Mutating a minibinder against a bacterial four helix bundle protein

The target is a bacterial four helix bundle protein, or possibly one domain of it, with this sequence: MFSSGKSNQYDLEDRTHLFAKNVRALVKKLNKTISNIEDGKQLIRSSGSVGANYIEANEALSKKDFLMRIKICRKEAKESRYWLRLIDTQNKDELERERIDLENEATELMSIFGAILRKVENKK

The site combines hydrophobic helix surfaces with neighbouring, largely polar loops. The starting design is an 81-residue minibinder: NKDTLIERVAKNFFKGLPERHAERALKELRKLGVKTVEEFKELAEKDPEAFKGSDTLTLLKHYVEDLTDEEAEKELEKEEQ

Structure prediction before any mutation:
């Protein structure tokens, strides 16, 4: 379940944080098969890394370091999407809806970070 | 017109990104009172605390790092044709 808290503001820092929280909520509900345990660990790491690297990007002292961090954000969102495609919700409708929503969110985050890279990197 | 140069630059940069980014950027720029790209860059250099905690201002800072007011005007005119 996606939660908005008390604010209706979803800047990228809040959005990536919420993405990570919602992934954790989904993983908690998965059947503990060998594959779900291993893939869930990877998904938790990658989904948390998206927001963590975005925070680092906002502290970057140079454009080069900033761009490097945004590239990592995009990579981790792409990796999160990969793990979301692998986890098994065992046809539980509510979990499958959550998985699909998070897969779509990971795709949107990839697109957003890609747009930022294009705008900043291609300014010649 | 009601938008300053730096506000027009921000609108153009955040076009295609989530709409809330552009709105926040404009609100924050008006609060800072800067009107041009050069003024924005000068403030970022002299008072980085004014940008602290704002990812929208930080994104804009990195975008405009290599821009002058003249270059920004020229680019915006191309977009408005």
């Amino acid at each position: 379940m996606f939660s908005s808290g008390k604010s209706n503001q979803y800047d990228l820092e809040d959005r990536t944080h919420l993405f990570a929280k919602n992934v954790r909520a989904l993983v908690k509900k998965l059947n503990k098969t060998i594959s779900n345990i291993e893939d869930g660990k990877q998904l938790i790491r990658s989904s948390g890394s998206v927001g963590a690297n975005y925070i680092e990007a906002n502290e970057a002292l140079s454009k080069k370091d900033f761009l490097m961090r945004i590239k990592i954000c995009r990579k981790e969102a792409k990796e999160s999407r990969y793990w979301l495609r692998l986890i098994d919700t065992q046809n539980k409708d509510e979990l499958e809806r959550e998985r699909i929503d998070l897969e779509n969110e990971a795709t949107e985050l990839m697109s957003i970070f890609g747009a930022i890279l294009r705008k900043v990197e291609n300014k010649k | 017109n009601k938008d300053t140069l730096i506000e027009r630059v921000a609108k153009n940069f955040f076009k295609g990104l989530p709409e809330r980014h552009a709105e926040r950027a404009l609100k924050e720029l008006r609060k800072l009172g800067v009107k041009t790209v050069e003024e924005f860059k000068e403030l970022a250099e002299k008072d980085p605390e004014a940008f602290k905690g704002s990812d929208t201002l930080t994104l804009l800072k990195h975008y405009v790092e290599d821009l002058t007011d003249e270059e920004a005007e020229k680019e915006l005119e191309k977009e408005e044709q």

The binder's helix 4 lies against target Y54, K63 and F66, its helix 2 meets target Q9 through L12, and the loop before helix 2 rests on target I112, I116 and K119. All structures and changes in binding here come from computation, not measurement.

Round 1 makes H62W, and the design is predicted to bind far more tightly. Binder H62, in helix 4, touches target F66 and forms a backbone hydrogen bond with K63. Tryptophan spreads across target L61, S62, K63 and F66, so its larger ring probably buries more of this surface. W62 is carried forward.

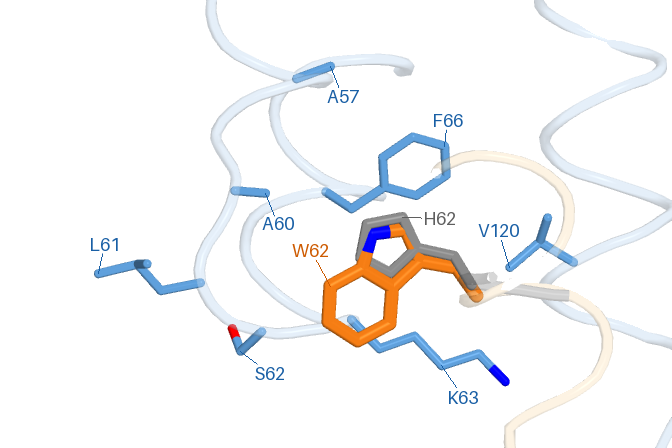
H62W, with the old side chain gray, the new one orange, and target residues including L61, S62, K63 and F66 blue. Dashes in these pictures mark polar contacts in a single prediction; some don't hold up in repeat predictions, and the text doesn't count them.

Round 2 tries D55N+E65N, which is predicted to bind worse than the best design so far. In helix 4, binder N55 escapes the like charges of target D11 and E13 but loses the hydrogen bond to target Y54, while binder N65 only grazes target K63. Either loss could outweigh the relief from repulsion.

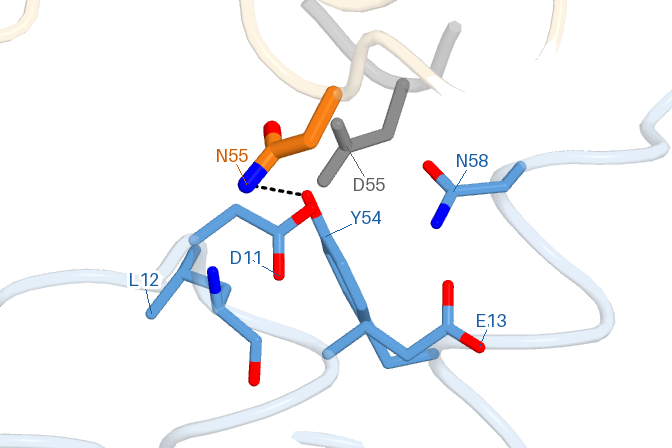
D55N beside target D11, E13, Y54 and N58.

With K15E+Y63R in round 3, the design is predicted to bind more weakly. Binder loop position 15 keeps its backbone hydrogen bond to target K119. Binder Y63, in helix 4, rests against target K119 and V120, whereas arginine hardly reaches them, perhaps repelled by the lysine.

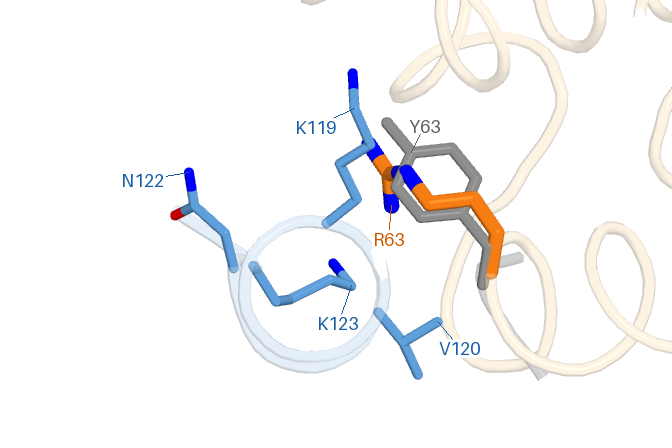
Y63R near target K119, V120 and N122.

Round 4 brings D55G+E65D, a pair predicted to bind worse. Glycine has no side chain to hydrogen bond with target Y54 and may also loosen the helix. The shorter acid at binder position 65 loses contact with target K63.

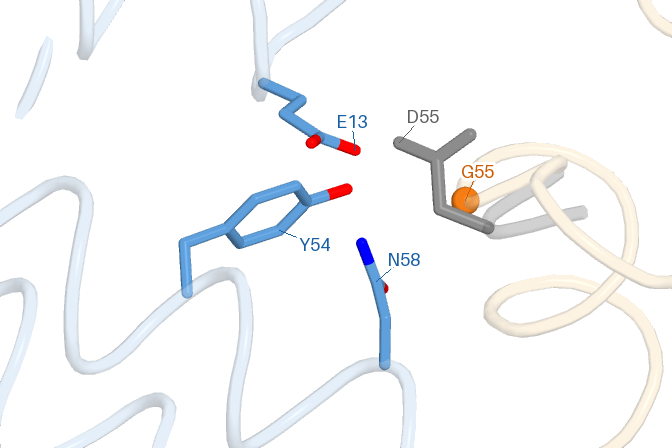
D55G with target E13, Y54 and N58.

In round 5, Y63S alone is predicted to bind more weakly. Serine gives up the tyrosine's packing against target K119 and V120, and binder T58 leaves target N58. A small polar side chain seems unable to span this gap.

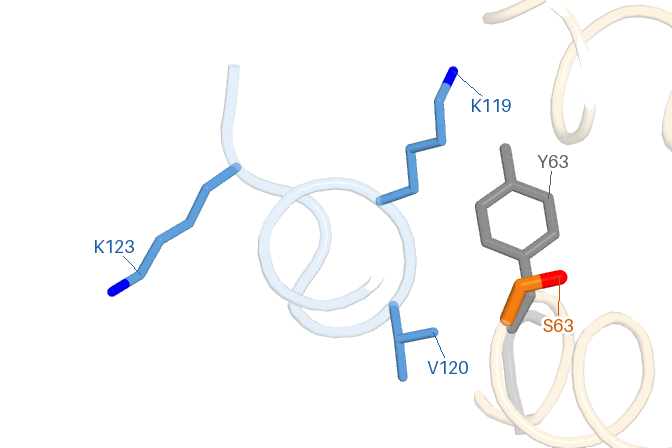
Y63S near target K119, V120 and K123.

Round 6 combines R20N+Y63R, and the result is predicted to bind worse. Binder R20, in helix 2, lies along target Q9 and Y10 and hydrogen bonds to the Q9 backbone; asparagine makes no lasting contact. Binder R63 only brushes target K119. The binder also shifts, losing a salt bridge to target D11 and a hydrogen bond to target L12.

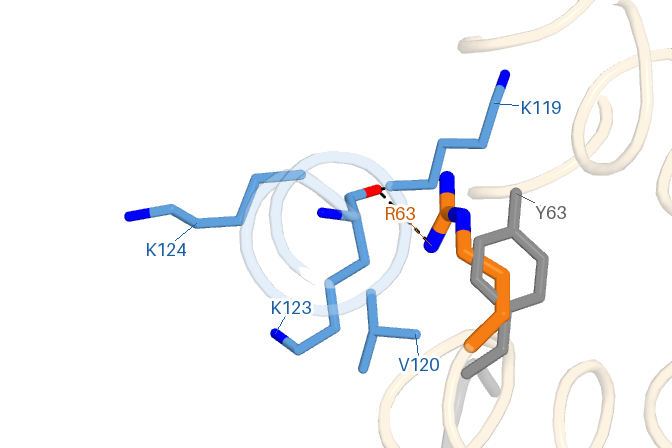
Y63R with target K119, V120, K123 and K124.

H21F+L59M, in round 7, is predicted to bind far better. In helix 2, binder F21 stays against target L12, though it drops the histidine's hydrogen bond there and its contact with target D11. In helix 4, methionine keeps the leucine's contacts with target F66 and I116 and adds Y54. Better hydrophobic packing plausibly outweighs the lost polar contacts, which include binder R24's salt bridge to target D11. The two contributions cannot be separated, and both mutations are kept.

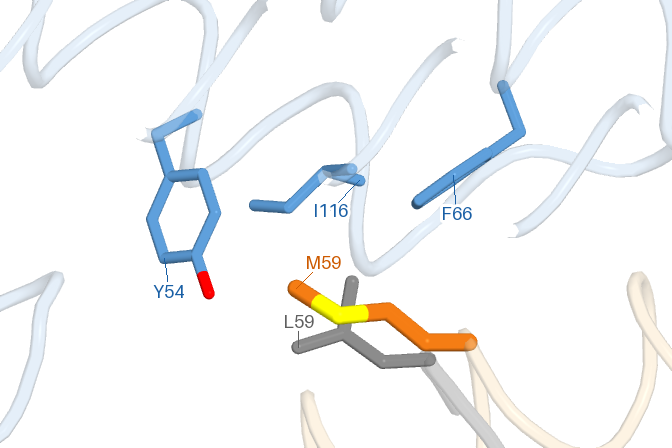
L59M among target Y54, F66 and I116.

Round 8 tests R20H+T58I+W62Y, which is predicted to bind about as well as the best design so far. Binder Y62 loses target L61 but keeps S62, K63 and F66 and hydrogen bonds to the target A60 backbone, suggesting that another large aromatic can serve. Binder H20 trades target N8 and Q9 for D11 and a hydrogen bond to the Y10 backbone. Binder I58 holds target F66 but not N58. None is kept.

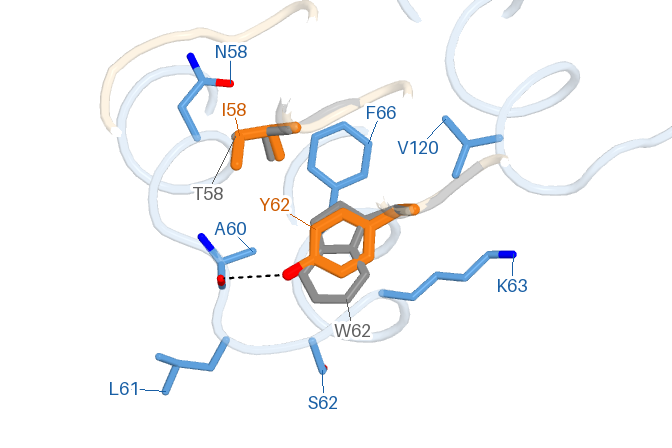
W62Y+T58I beside target N58, A60, K63 and F66.

Round 9 makes E19R+Y63N+E79S, and the design is predicted to bind more weakly. Binder position 19 loses target N8, and binder N63 exchanges the tyrosine's contact with target N122 for glancing ones with K119 and K123. Binder position 79 has no stable partner before or after.

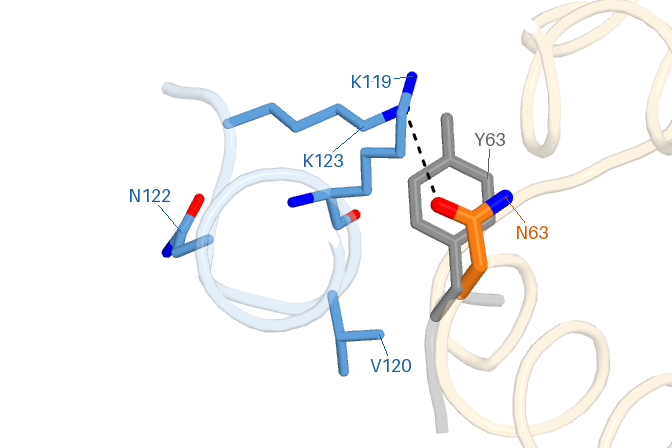
Y63N near target K119, N122 and K123.

E79R, in round 10, leaves predicted binding essentially unchanged. The glutamate in binder helix 5 makes no lasting contact, and arginine merely skims target N122, so the position appears peripheral. E79 stays.

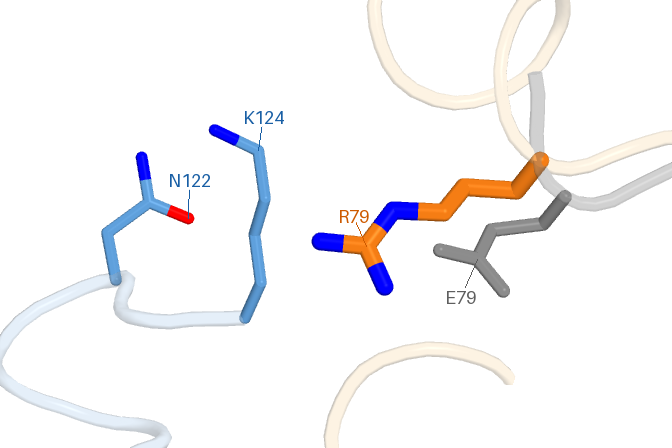
E79R with target N122 and K124.

Round 11 introduces D55F, which is predicted to bind worse. The ring touches target L12, Y54, N58, F66 and I70, but target Y54 loses both its hydrogen bond and its contact with binder M59. Broader packing apparently does not make up for these.

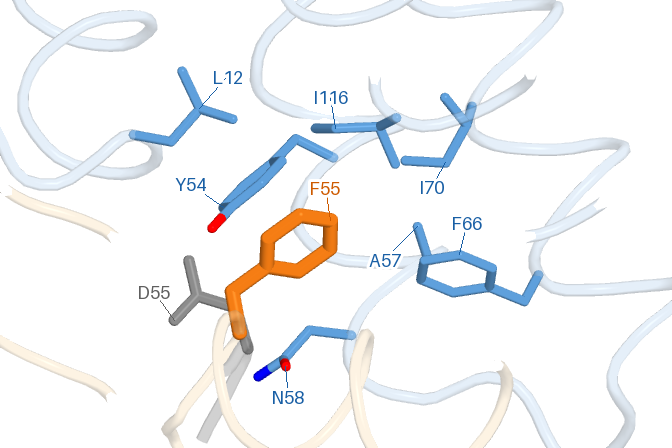
D55F among target L12, Y54, N58, F66 and I70.

In round 12, L17F+M59L+Y63L is predicted to bind far more weakly. Binder F17 extends from target K119 to A115 and I116, binder L59 loses target Y54, and binder L63 moves from target N122 to K119 and V120. Meanwhile binder F13 stops packing against those two residues, and binder K15 loses its backbone hydrogen bond to target K119. The new side chains may crowd out their neighbours.

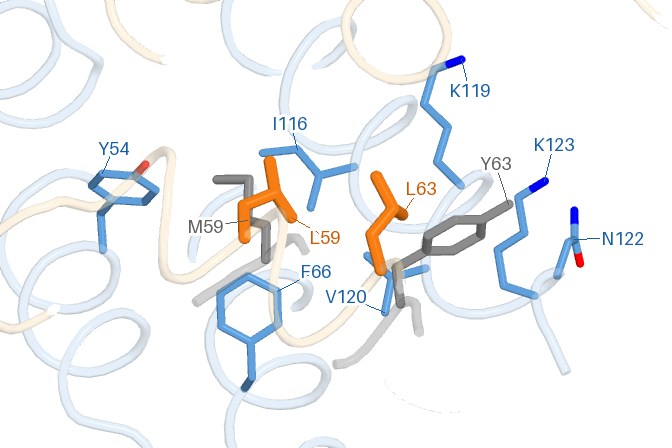
M59L+Y63L with target Y54, F66, I116, K119 and V120.

Round 13 applies K15I+R20E+T58V, and the design is predicted to bind more tightly. Binder I15 retains the backbone hydrogen bond to target K119, binder E20 releases target N8, Q9 and Y10, and binder V58 keeps target F66 while leaving N58. Binder L17 moves from target K119 onto I112 and A115, and binder F21 also reaches I112, although binder M59 loses target Y54 and F66. Closer seating on the hydrophobic patch may explain the gain, but no single mutation can be credited. All three are carried forward.

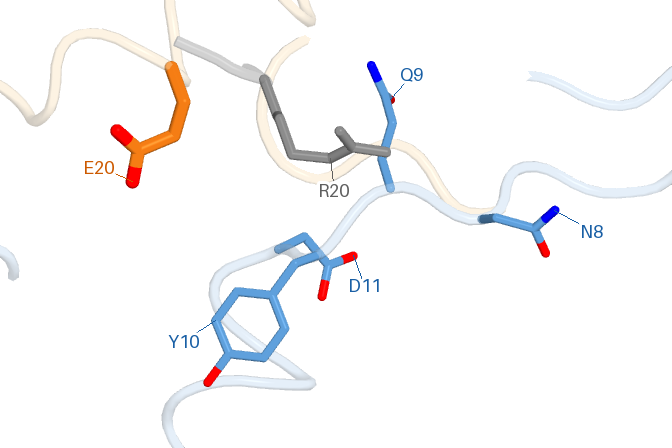
R20E beside target N8, Q9, Y10 and D11.

With E65F in round 14, the design is predicted to bind about equally well. Binder E65 only grazes target K63, and phenylalanine finds no stable partner, so there seems little to gain here. It is not kept.

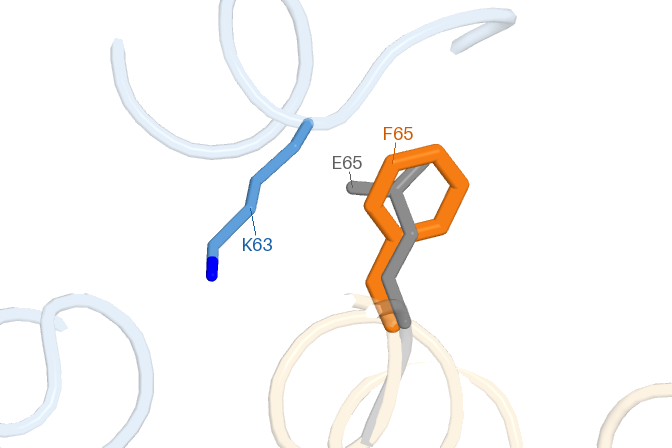
E65F near target K63.

Round 15 tries L17M+W62D, which is predicted to bind far worse. The variant cannot be placed reliably on the target, so its contacts are unknown. It alters two likely anchors at once: binder L17 on target I112, A115 and I116, and binder W62, whose broad ring over target L61 through K63 and F66 becomes a small acid.

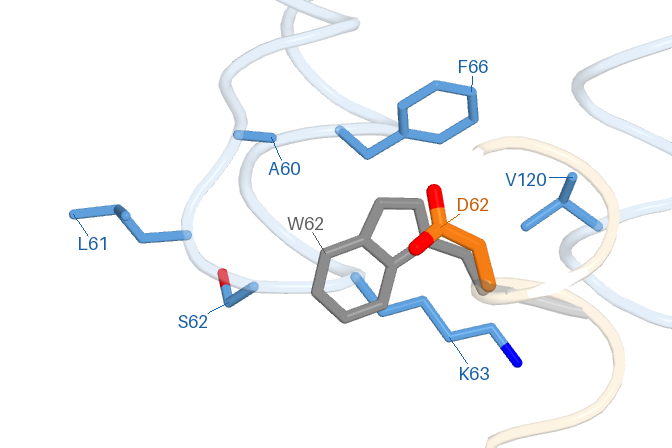
W62D, overlaid on the earlier design's pose, with target L61, S62, K63 and F66.

In round 16, E65D makes no appreciable difference to predicted binding. Only a faint contact with target K63 disappears, which suggests that D55G was the costly part of round 4, albeit in a different background. E65 stays.

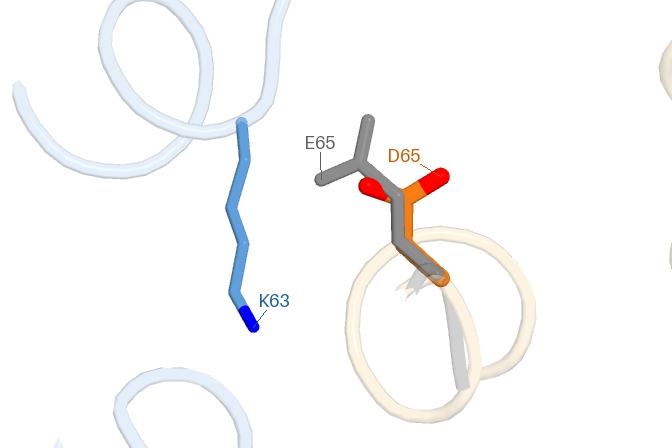
E65D near target K63.

L17P+R24N, in round 17, is predicted to bind much more weakly. Proline loses the leucine's hold on target I112, A115 and I116 and may distort the loop. Binder R24 touches target Q9 and D11 and hydrogen bonds to the Y10 backbone, whereas the shorter asparagine only rests against Y10. The binder also shifts on the target.

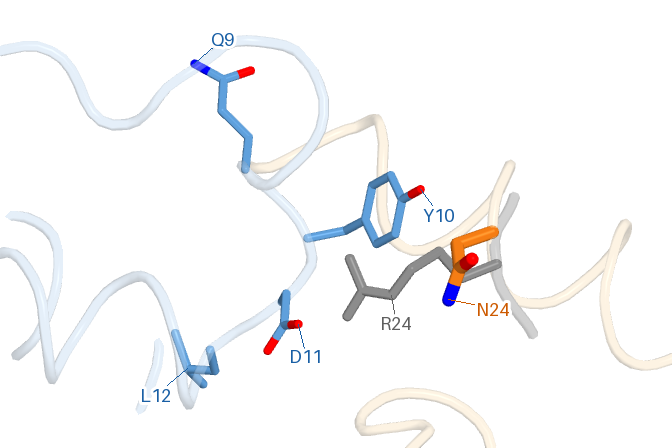
R24N beside target Q9, Y10, D11 and L12.

Round 18 makes I15K+D55A+W62L, and the result is predicted to bind far worse. Binder position 15 again keeps its backbone hydrogen bond. Alanine cannot make the aspartate's hydrogen bonds to target Y54 and the L12 backbone, and leucine reaches only target F66, uncovering L61 through K63. Both losses probably contribute.

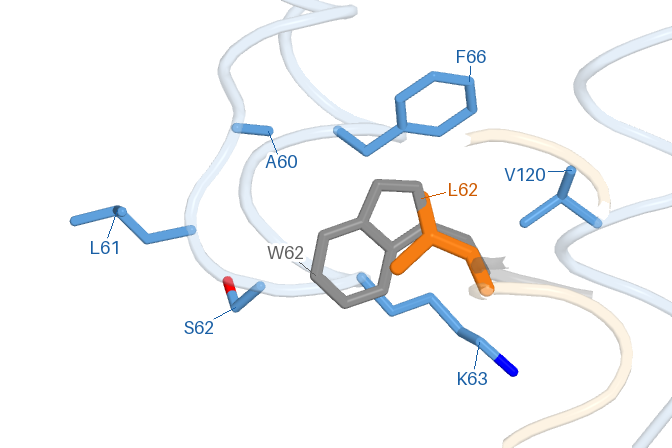
W62L with target L61, S62, K63 and F66.

The best design overall comes from round 13, carries K15I+R20E+H21F+T58V+L59M+H62W, and is predicted to bind far more tightly than the start, with a confidently modelled interface: NKDTLIERVAKNFFIGLPEEFAERALKELRKLGVKTVEEFKELAEKDPEAFKGSDTLVMLKWYVEDLTDEEAEKELEKEEQ

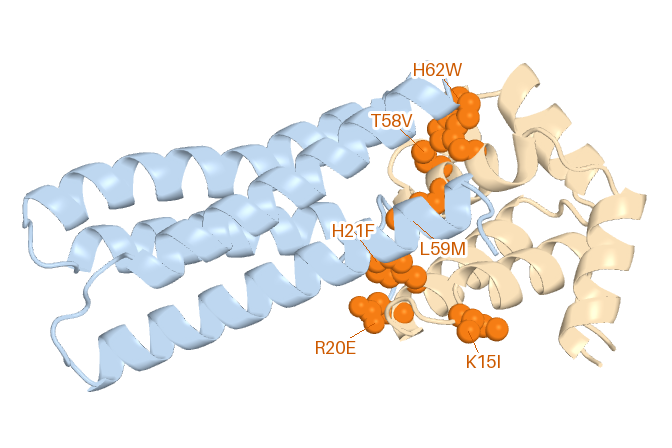
The final complex, with the target pale blue, the binder pale orange, and side chains that differ from the start as orange spheres.

The predictions favor a large aromatic at binder position 62, covering target F66 and the adjacent loop. Tryptophan gives the only gain traced to a single mutation, and tyrosine is tolerated in combination. They also favor hydrophobic side chains at binder positions 17, 21, 58 and 59, facing target L12, F66, I112 and I116, though that evidence comes from combined mutations. Binder position 55 does best as aspartate, hydrogen bonded to target Y54 despite nearby acids, and position 63 as tyrosine.

Binder positions 13 and 15 hold target K119 through backbone hydrogen bonds that appear worth preserving, while positions 65 and 79 tolerate the single changes tried. The predictions argue against small or aliphatic residues at binder position 62, against replacing D55 or Y63, and, less directly, against disturbing L17.